# Mutating a minibinder against a PAS domain-containing protein

The target was a PAS domain-containing protein from Geovibrionaceae.

Target sequence: METAVQKTREEVVEAFRMMWGTYPAPVMLITYKHEIVAVNELCASYGTPLGVKCSSLGEAGSHSHCVAAEARRSGKPARKVCYVPSMDMVYDGYWIPVEGEYMIHFGNDITEHVDAERYKNLR

Starting binder sequence: GRRVSRARLREILRRAGYSEVALEMLLAEGFYRFRREAIREDPENVFRSEAAKRRYAEEAARFYERAIERIQRELAQ

Predicted structure:
Amino acid sequence: METAVQKTREEVVEAFRMMWGTYPAPVMLITYKHEIVAVNELCASYGTPLGVKCSSLGEAGSHSHCVAAEARRSGKPARKVCYVPSMDMVYDGYWIPVEGEYMIHFGNDITEHVDAERYKNLR
Amino acid sequence: GRRVSRARLREILRRAGYSEVALEMLLAEGFYRFRREAIREDPENVFRSEAAKRRYAEEAARFYERAIERIQRELAQ
């Protein structure tokens, strides 16, 4: 039996899948409390769990809750470029607040587009 | 090019029963514009060339176009 809150969540998840489902990089729909509500197809293929806080995901925490908190406080999108040592990857990450206490978090591997010396100094 | 205006797509989605939150997510124009501008400005000076920056910006633009086209096709069914 679905509650009004759960039905609203299901509608947001469906809209998320329509817009982001096949996006060619990992995308997460999270709550302002950092719970992962949905992930796109690519992110799911990496085994990303639902219903856990995104802060519990390992090295991916380099796009820290600090950037997400800033987006939440300002109500505006935030961006952070960082180096992920375990993957030798430069990550161009985005946090986009939406109404209803949701946020879209996604990012792209931009390693092929950057100056190697410069991106390692971003850490 | 655009096949359906954003105002028309918003109305179609609303009539199909999507909430205002879902509409905002599907029509995140501010996000698309924000990402393109952030890439162009490159405030941390991370791109190795203007060509690399431009190529990445084109990738970002294509995502939005493909998503809108896919949504339009799904609504036509």

All structures were computed, and every effect described rests on a model's assessment of the predicted interface rather than on measurement.

## Design 1: Y18V, A22E and A67N

In the starting binder, loop residue Y18 touched target M18, while helical A22 and A67 touched target E11 and M19, respectively. Once Y18V, A22E and A67N were made, the binder was predicted to grip more tightly, and it became the current lead. V18 had no steady contact, E22 met target A15, and N67 stayed against target M19. These contacts did not explain the gain.

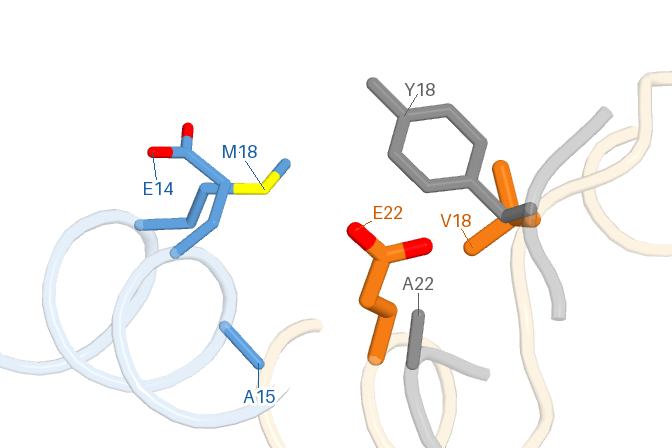
A22E and Y18V near target E14, A15 and M18, with the old binder overlaid on the new pose (old side chains gray, new orange, target residues blue). In every panel, a dashed line is a polar contact in that particular model; the discussion ignores those that don't recur across predictions.

## Design 2: V46A

Binder loop residue V46 lay against target V114 and Y119 and shared a backbone hydrogen bond with target D115. V46A likely made for a looser binder than the current lead, according to the model. Alanine kept the bond and target Y119 but lost V114, suggesting that valine's branches supplied useful packing in this setting.

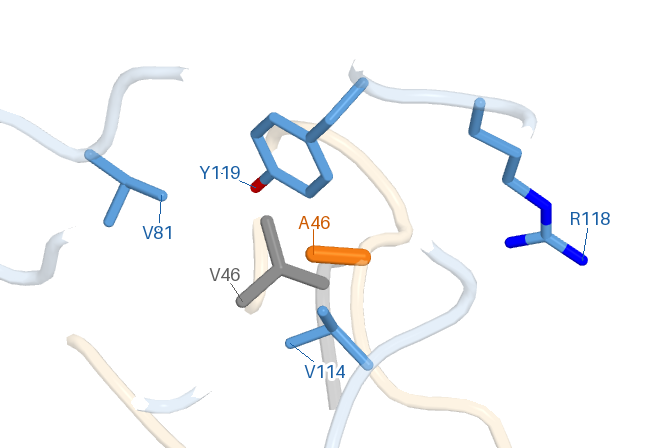
V46A near target V114, R118 and Y119.

## Design 3: R35L

R35, in binder helix 3, hydrogen-bonded to target Y23 and rested on Y94 and F106. Introduced into this binder, R35L was a large setback for predicted binding. Leucine retained only target Y94, so this pose probably depended on arginine's reach and polar tip.

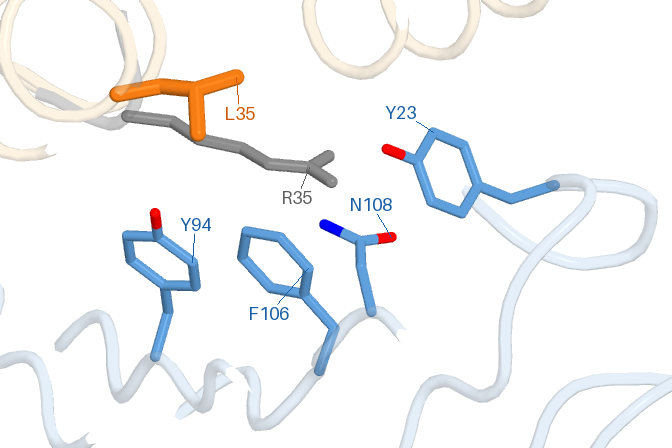
R35L among target Y23, Y94 and F106.

## Design 4: F34K, R35A and E59A

Beside R35, binder F34 covered target P77, A78, R79 and Y94; binder E59, in helix 4, sat near the like-charged target E112. Relative to the current lead, F34K, R35A and E59A greatly weakened the modelled association. K34 and A59 had no steady partners, and A35 touched only target Y94. Lost helix 3 packing plausibly outweighed any relief of repulsion.

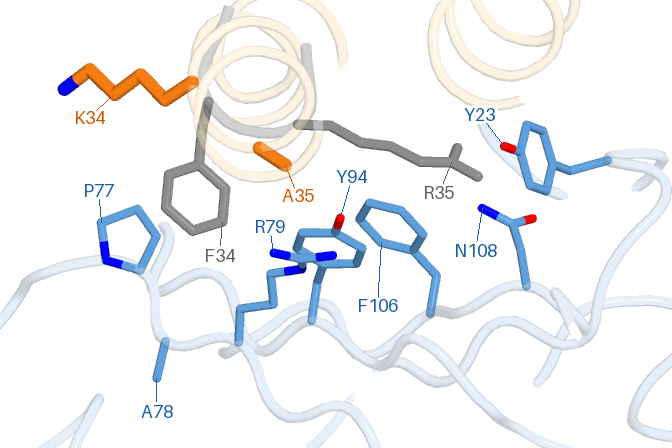
F34K and R35A near target P77, R79 and Y94.

## Design 5: R35M, Y56L and E59Y

Y56, in binder helix 4, hydrogen-bonded to target D92 and touched N108, I110 and H113. Engineered into the current lead alongside R35M and E59Y, Y56L sharply loosened predicted binding. The binder could not be placed reliably. Removing the polar groups of its R35 and Y56 was one possible cause.

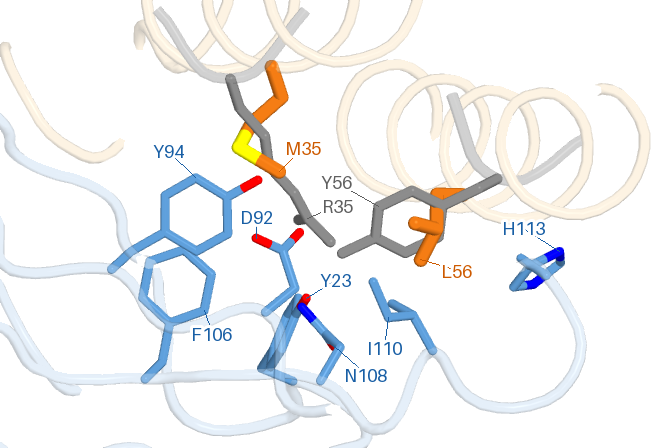
Y56L and R35M overlaid on the earlier pose, near target Y23, D92 and N108.

## Design 6: E22Q, E44A and V46A

Binder E22 touched target A15, binder E44 grazed target K80 and V81, and binder V46 met target V114 and Y119. With E22Q, E44A and V46A, the binder was expected to grip more loosely than the current lead. Q22 added target M19, and both alanines touched target Y119. The packing of position 46 against target V114 again disappeared, perhaps contributing.

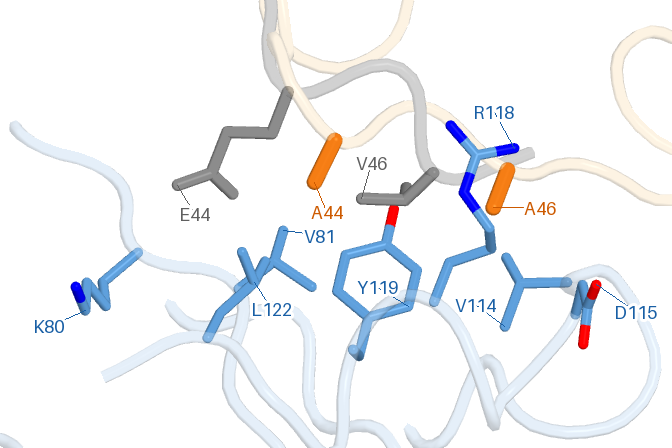
V46A and E44A near target K80, V114 and Y119.

## Design 7: L26Y, Y56F and E59V

Binder loop residue L26 touched target M18, while Y56 bonded to target D92 and E59 lay near target E112. L26Y, Y56F and E59V likely produced a much looser binder in the prediction, with no dependable placement. Phenylalanine lacks the hydroxyl needed to bond to target D92, although the other mutations could also have been responsible.

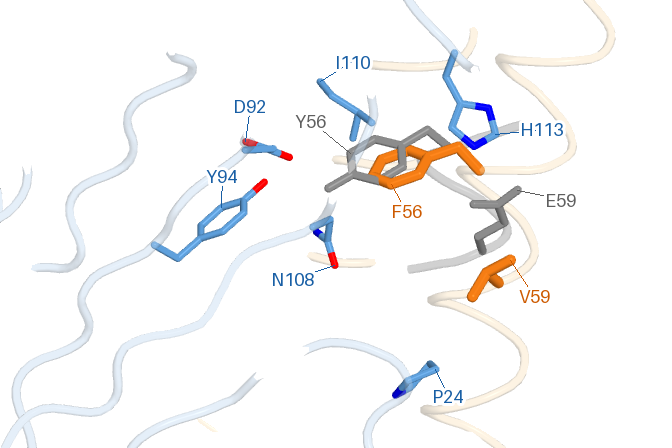
Y56F and E59V near target D92, N108 and H113.

## Design 8: M25I, I39Y and R48N

Binder M25 nestled against target A15, F16 and I104, and I39 brushed target Y94. Binder R48 bonded to the backbone of target E112 and H113. Introduced together, M25I, I39Y and R48N were a setback for computed binding. Y39 settled against target Y94, but I25 traded target I104 for V98, and N48 lost the bond to target E112. The two shorter loop side chains may have lacked reach.

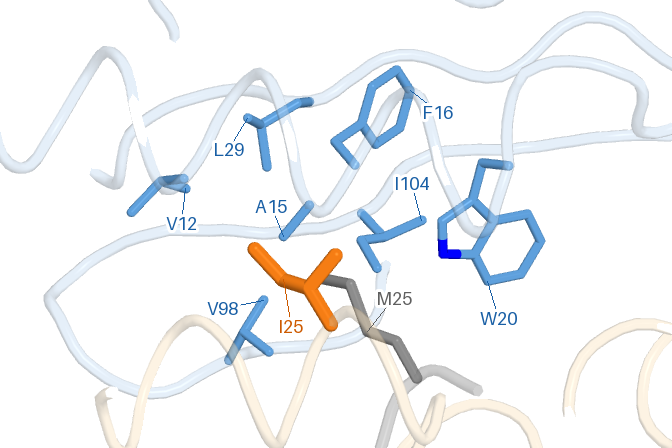
M25I near target F16, V98 and I104.

## Design 9: L27D, A38R and F63E

Binder L27 had no steady partner, A38 contacted target R79, and F63, in helix 4, lay against target M19, W20 and Y23. Relative to the current lead, L27D, A38R and F63E strengthened the predicted association and were carried forward.

The binder shifted, and its E63 hydrogen-bonded to target Y23 and N108, while its L13 and A16 reached target M18. D27 and R38 gained no partners. The new bonds and packing may have helped, but no mutation could be credited alone.

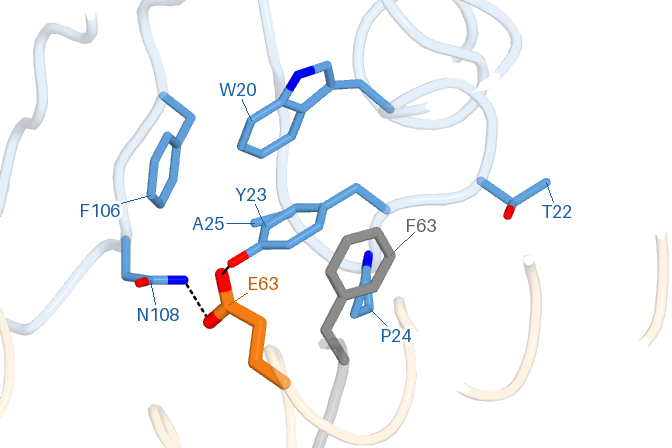
F63E near target W20, Y23 and N108.

## Design 10: E22R, E44Q and A52V

Binder E22 now hydrogen-bonded to target W20, E44 formed salt bridges with target R79 and K80, and A52 touched target H113. Engineered into the current lead, E22R, E44Q and A52V loosened modelled binding. V52 kept its partner, but R22 touched only target A15 and neutral Q44 lost the salt bridges, suggesting that acids suited these two sites.

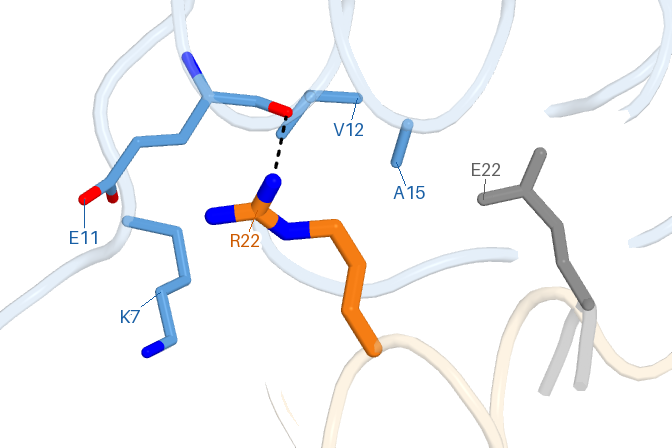
E22R near target E11 and A15, with the old binder overlaid on the new pose.

## Design 11: E63R

Binder E63 bonded to target Y23 and N108 and touched P24. Once E63R was made, the predicted grip was looser than the current lead's. Arginine kept the packing and the bond to target N108 but lost the bond to Y23, whose hydroxyl probably paired better with an acceptor such as glutamate.

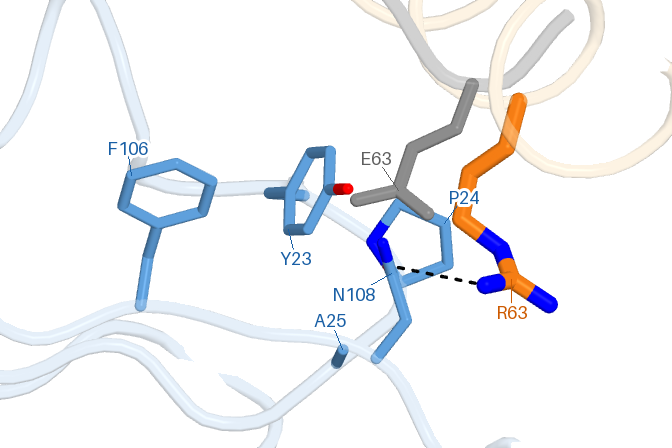
E63R near target Y23, P24 and N108.

## Design 12: Y56L, E63K and N67E

Along binder helix 4, Y56 bonded to target D92 and N108, E63 to target Y23 and N108, and N67 to the target M19 backbone. Y56L, E63K and N67E likely made the binder far looser, as modelled. No reliable arrangement emerged, so disruption of these hydrogen bonds remained a conjecture.

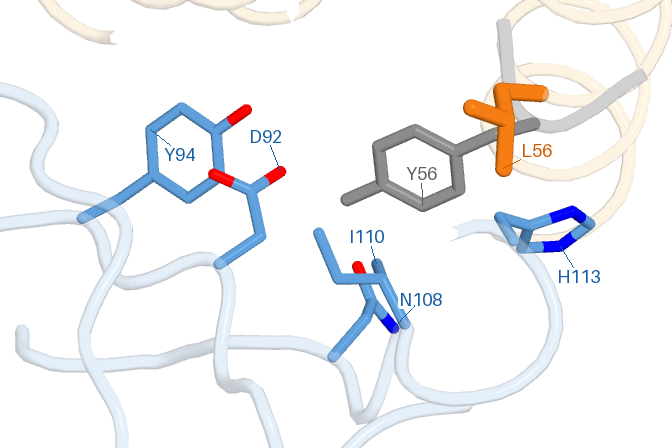
Y56L overlaid on the earlier pose, near target D92, N108 and I110.

## Design 13: R35L

In the current lead, binder R35 formed a salt bridge with target D92 and hydrogen bonds with Y94 and N108. Introduced into this binder, R35L was an improvement for predicted binding and was kept.

Leucine simply rested on target Y94, while binder F34 gained target I96 and F106. The same mutation had been costly in design 3, when arginine still engaged target Y23 and F106. After the shift, hydrophobic packing may have been worth more than polar bonds that required stripping water from a charge.

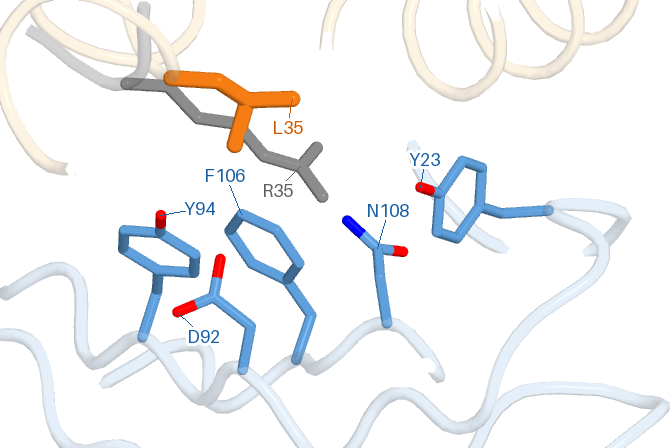
R35L near target D92, Y94 and N108.

## Design 14: V46A, A57V and L75A

Binder V46 contacted target V114, D115 and L122, whereas A57 and L75, in binder helix 4, had no steady partners. Relative to the current lead, V46A, A57V and L75A did not appreciably alter the computed association and were not kept. A46 touched only target Y119, and the others stayed off the interface. The contacts did not explain why V46A was tolerated here.

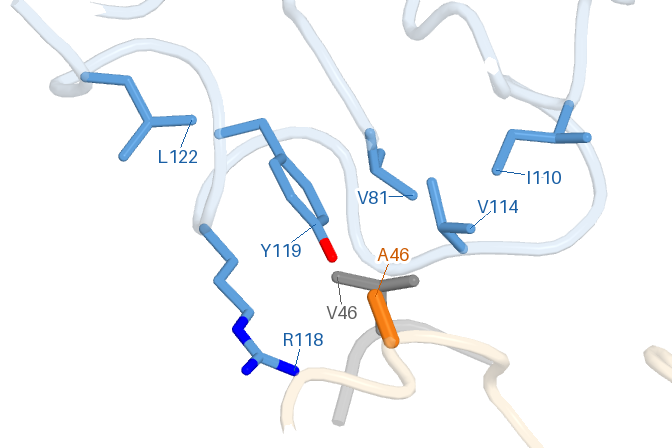
V46A near target V114, Y119 and L122.

## Design 15: V18F, L35R and N67A

Binder V18 touched target M19, L35 touched target Y94, and N67 hydrogen-bonded to target M19, T22 and Y23. Engineered into the current lead, V18F, L35R and N67A greatly loosened predicted binding. The binder moved, with F18 meeting target A15 and R35 bonding to target N108. A67 lost the asparagine's hydrogen bonds, plausibly adding to the cost of restoring arginine.

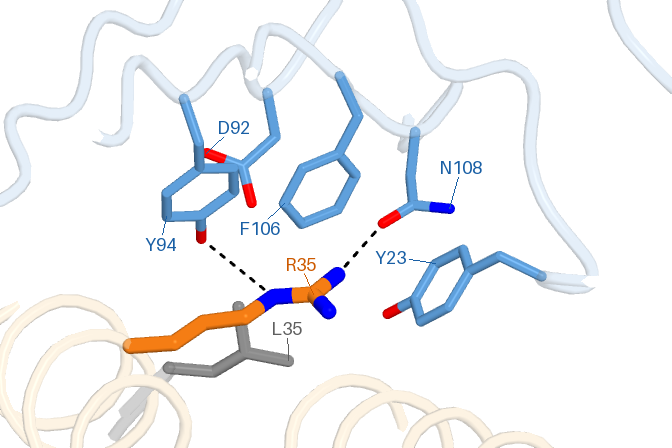
L35R near target Y94, F106 and N108.

## Design 16: V18F, R38A and Y64H

Binder V18 lay against target M19, R38 against target P77 and Y94, and Y64 against target W20 and Y23. Once V18F, R38A and Y64H were made, the binder was expected to grip far more loosely. F18 spread over target A15, F16, M19, V98 and I104, but A38 lost target P77 and H64 lost target W20. Those losses, or the bulk of F18, may have outweighed the added packing.

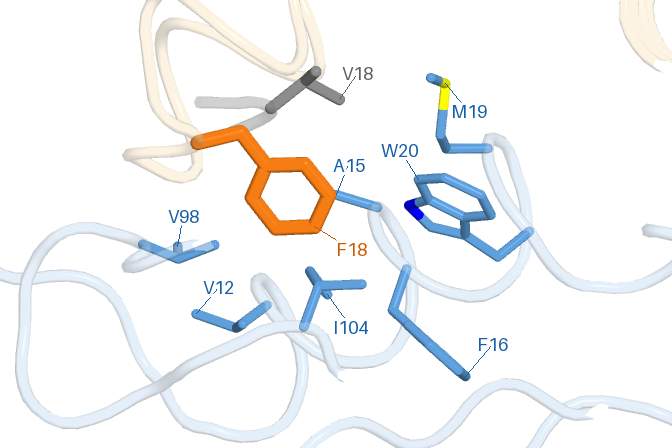
V18F among target F16, M19, V98 and I104.

## Design 17: V46A, Y56F and R70A

Binder V46 touched target V114 and L122, Y56 bonded to target D92 and N108, and R70 rested on target T22. V46A, Y56F and R70A likely gave a much looser binder than the current lead in the prediction. Its placement was uncertain, as in every design replacing Y56, which hinted that the tyrosine hydroxyl mattered.

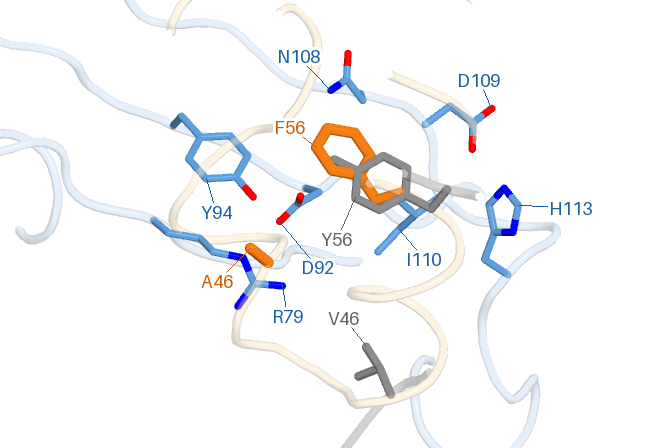
Y56F and V46A overlaid on the earlier pose, near target D92, N108 and H113.

## The final design

Design 13 was the best overall, with far better predicted binding than the start. It carried Y18V, A22E, L27D, R35L, A38R, F63E and A67N.

Final sequence: GRRVSRARLREILRRAGVSEVELEMLDAEGFYRFLRERIREDPENVFRSEAAKRRYAEEAAREYERNIERIQRELAQ

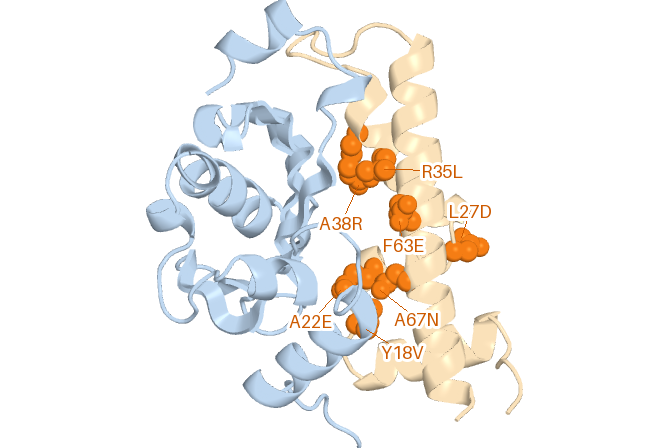
The final complex, with the target pale blue, the binder pale orange and mutated side chains as orange spheres.

## What this target wants from a binder

On binder helix 4, the predictions favored tyrosine at 56 for target D92 and N108, a large aromatic at 64 for target W20 and Y23, and asparagine at 67 for target M19, T22 and Y23. Glutamate outperformed arginine at 63, although it finally touched only target P24.

On helix 3, they favored F34, L35 and the long R38 over the surface around target P77 and Y94. Leucine's advantage appeared only after the pose shifted. Elsewhere they favored acids at binder 22 and 44, facing target W20 and K80, and a loop whose V46 and R48 paired with the target backbone at D115 and H113.

The predictions argued against replacing binder Y56, putting positive charge at 22, 34 or 63, or trimming side chains that bond to the target. Only positions 35, 46 and 63 were mutated alone, so the other preferences remained inferences from combined mutations.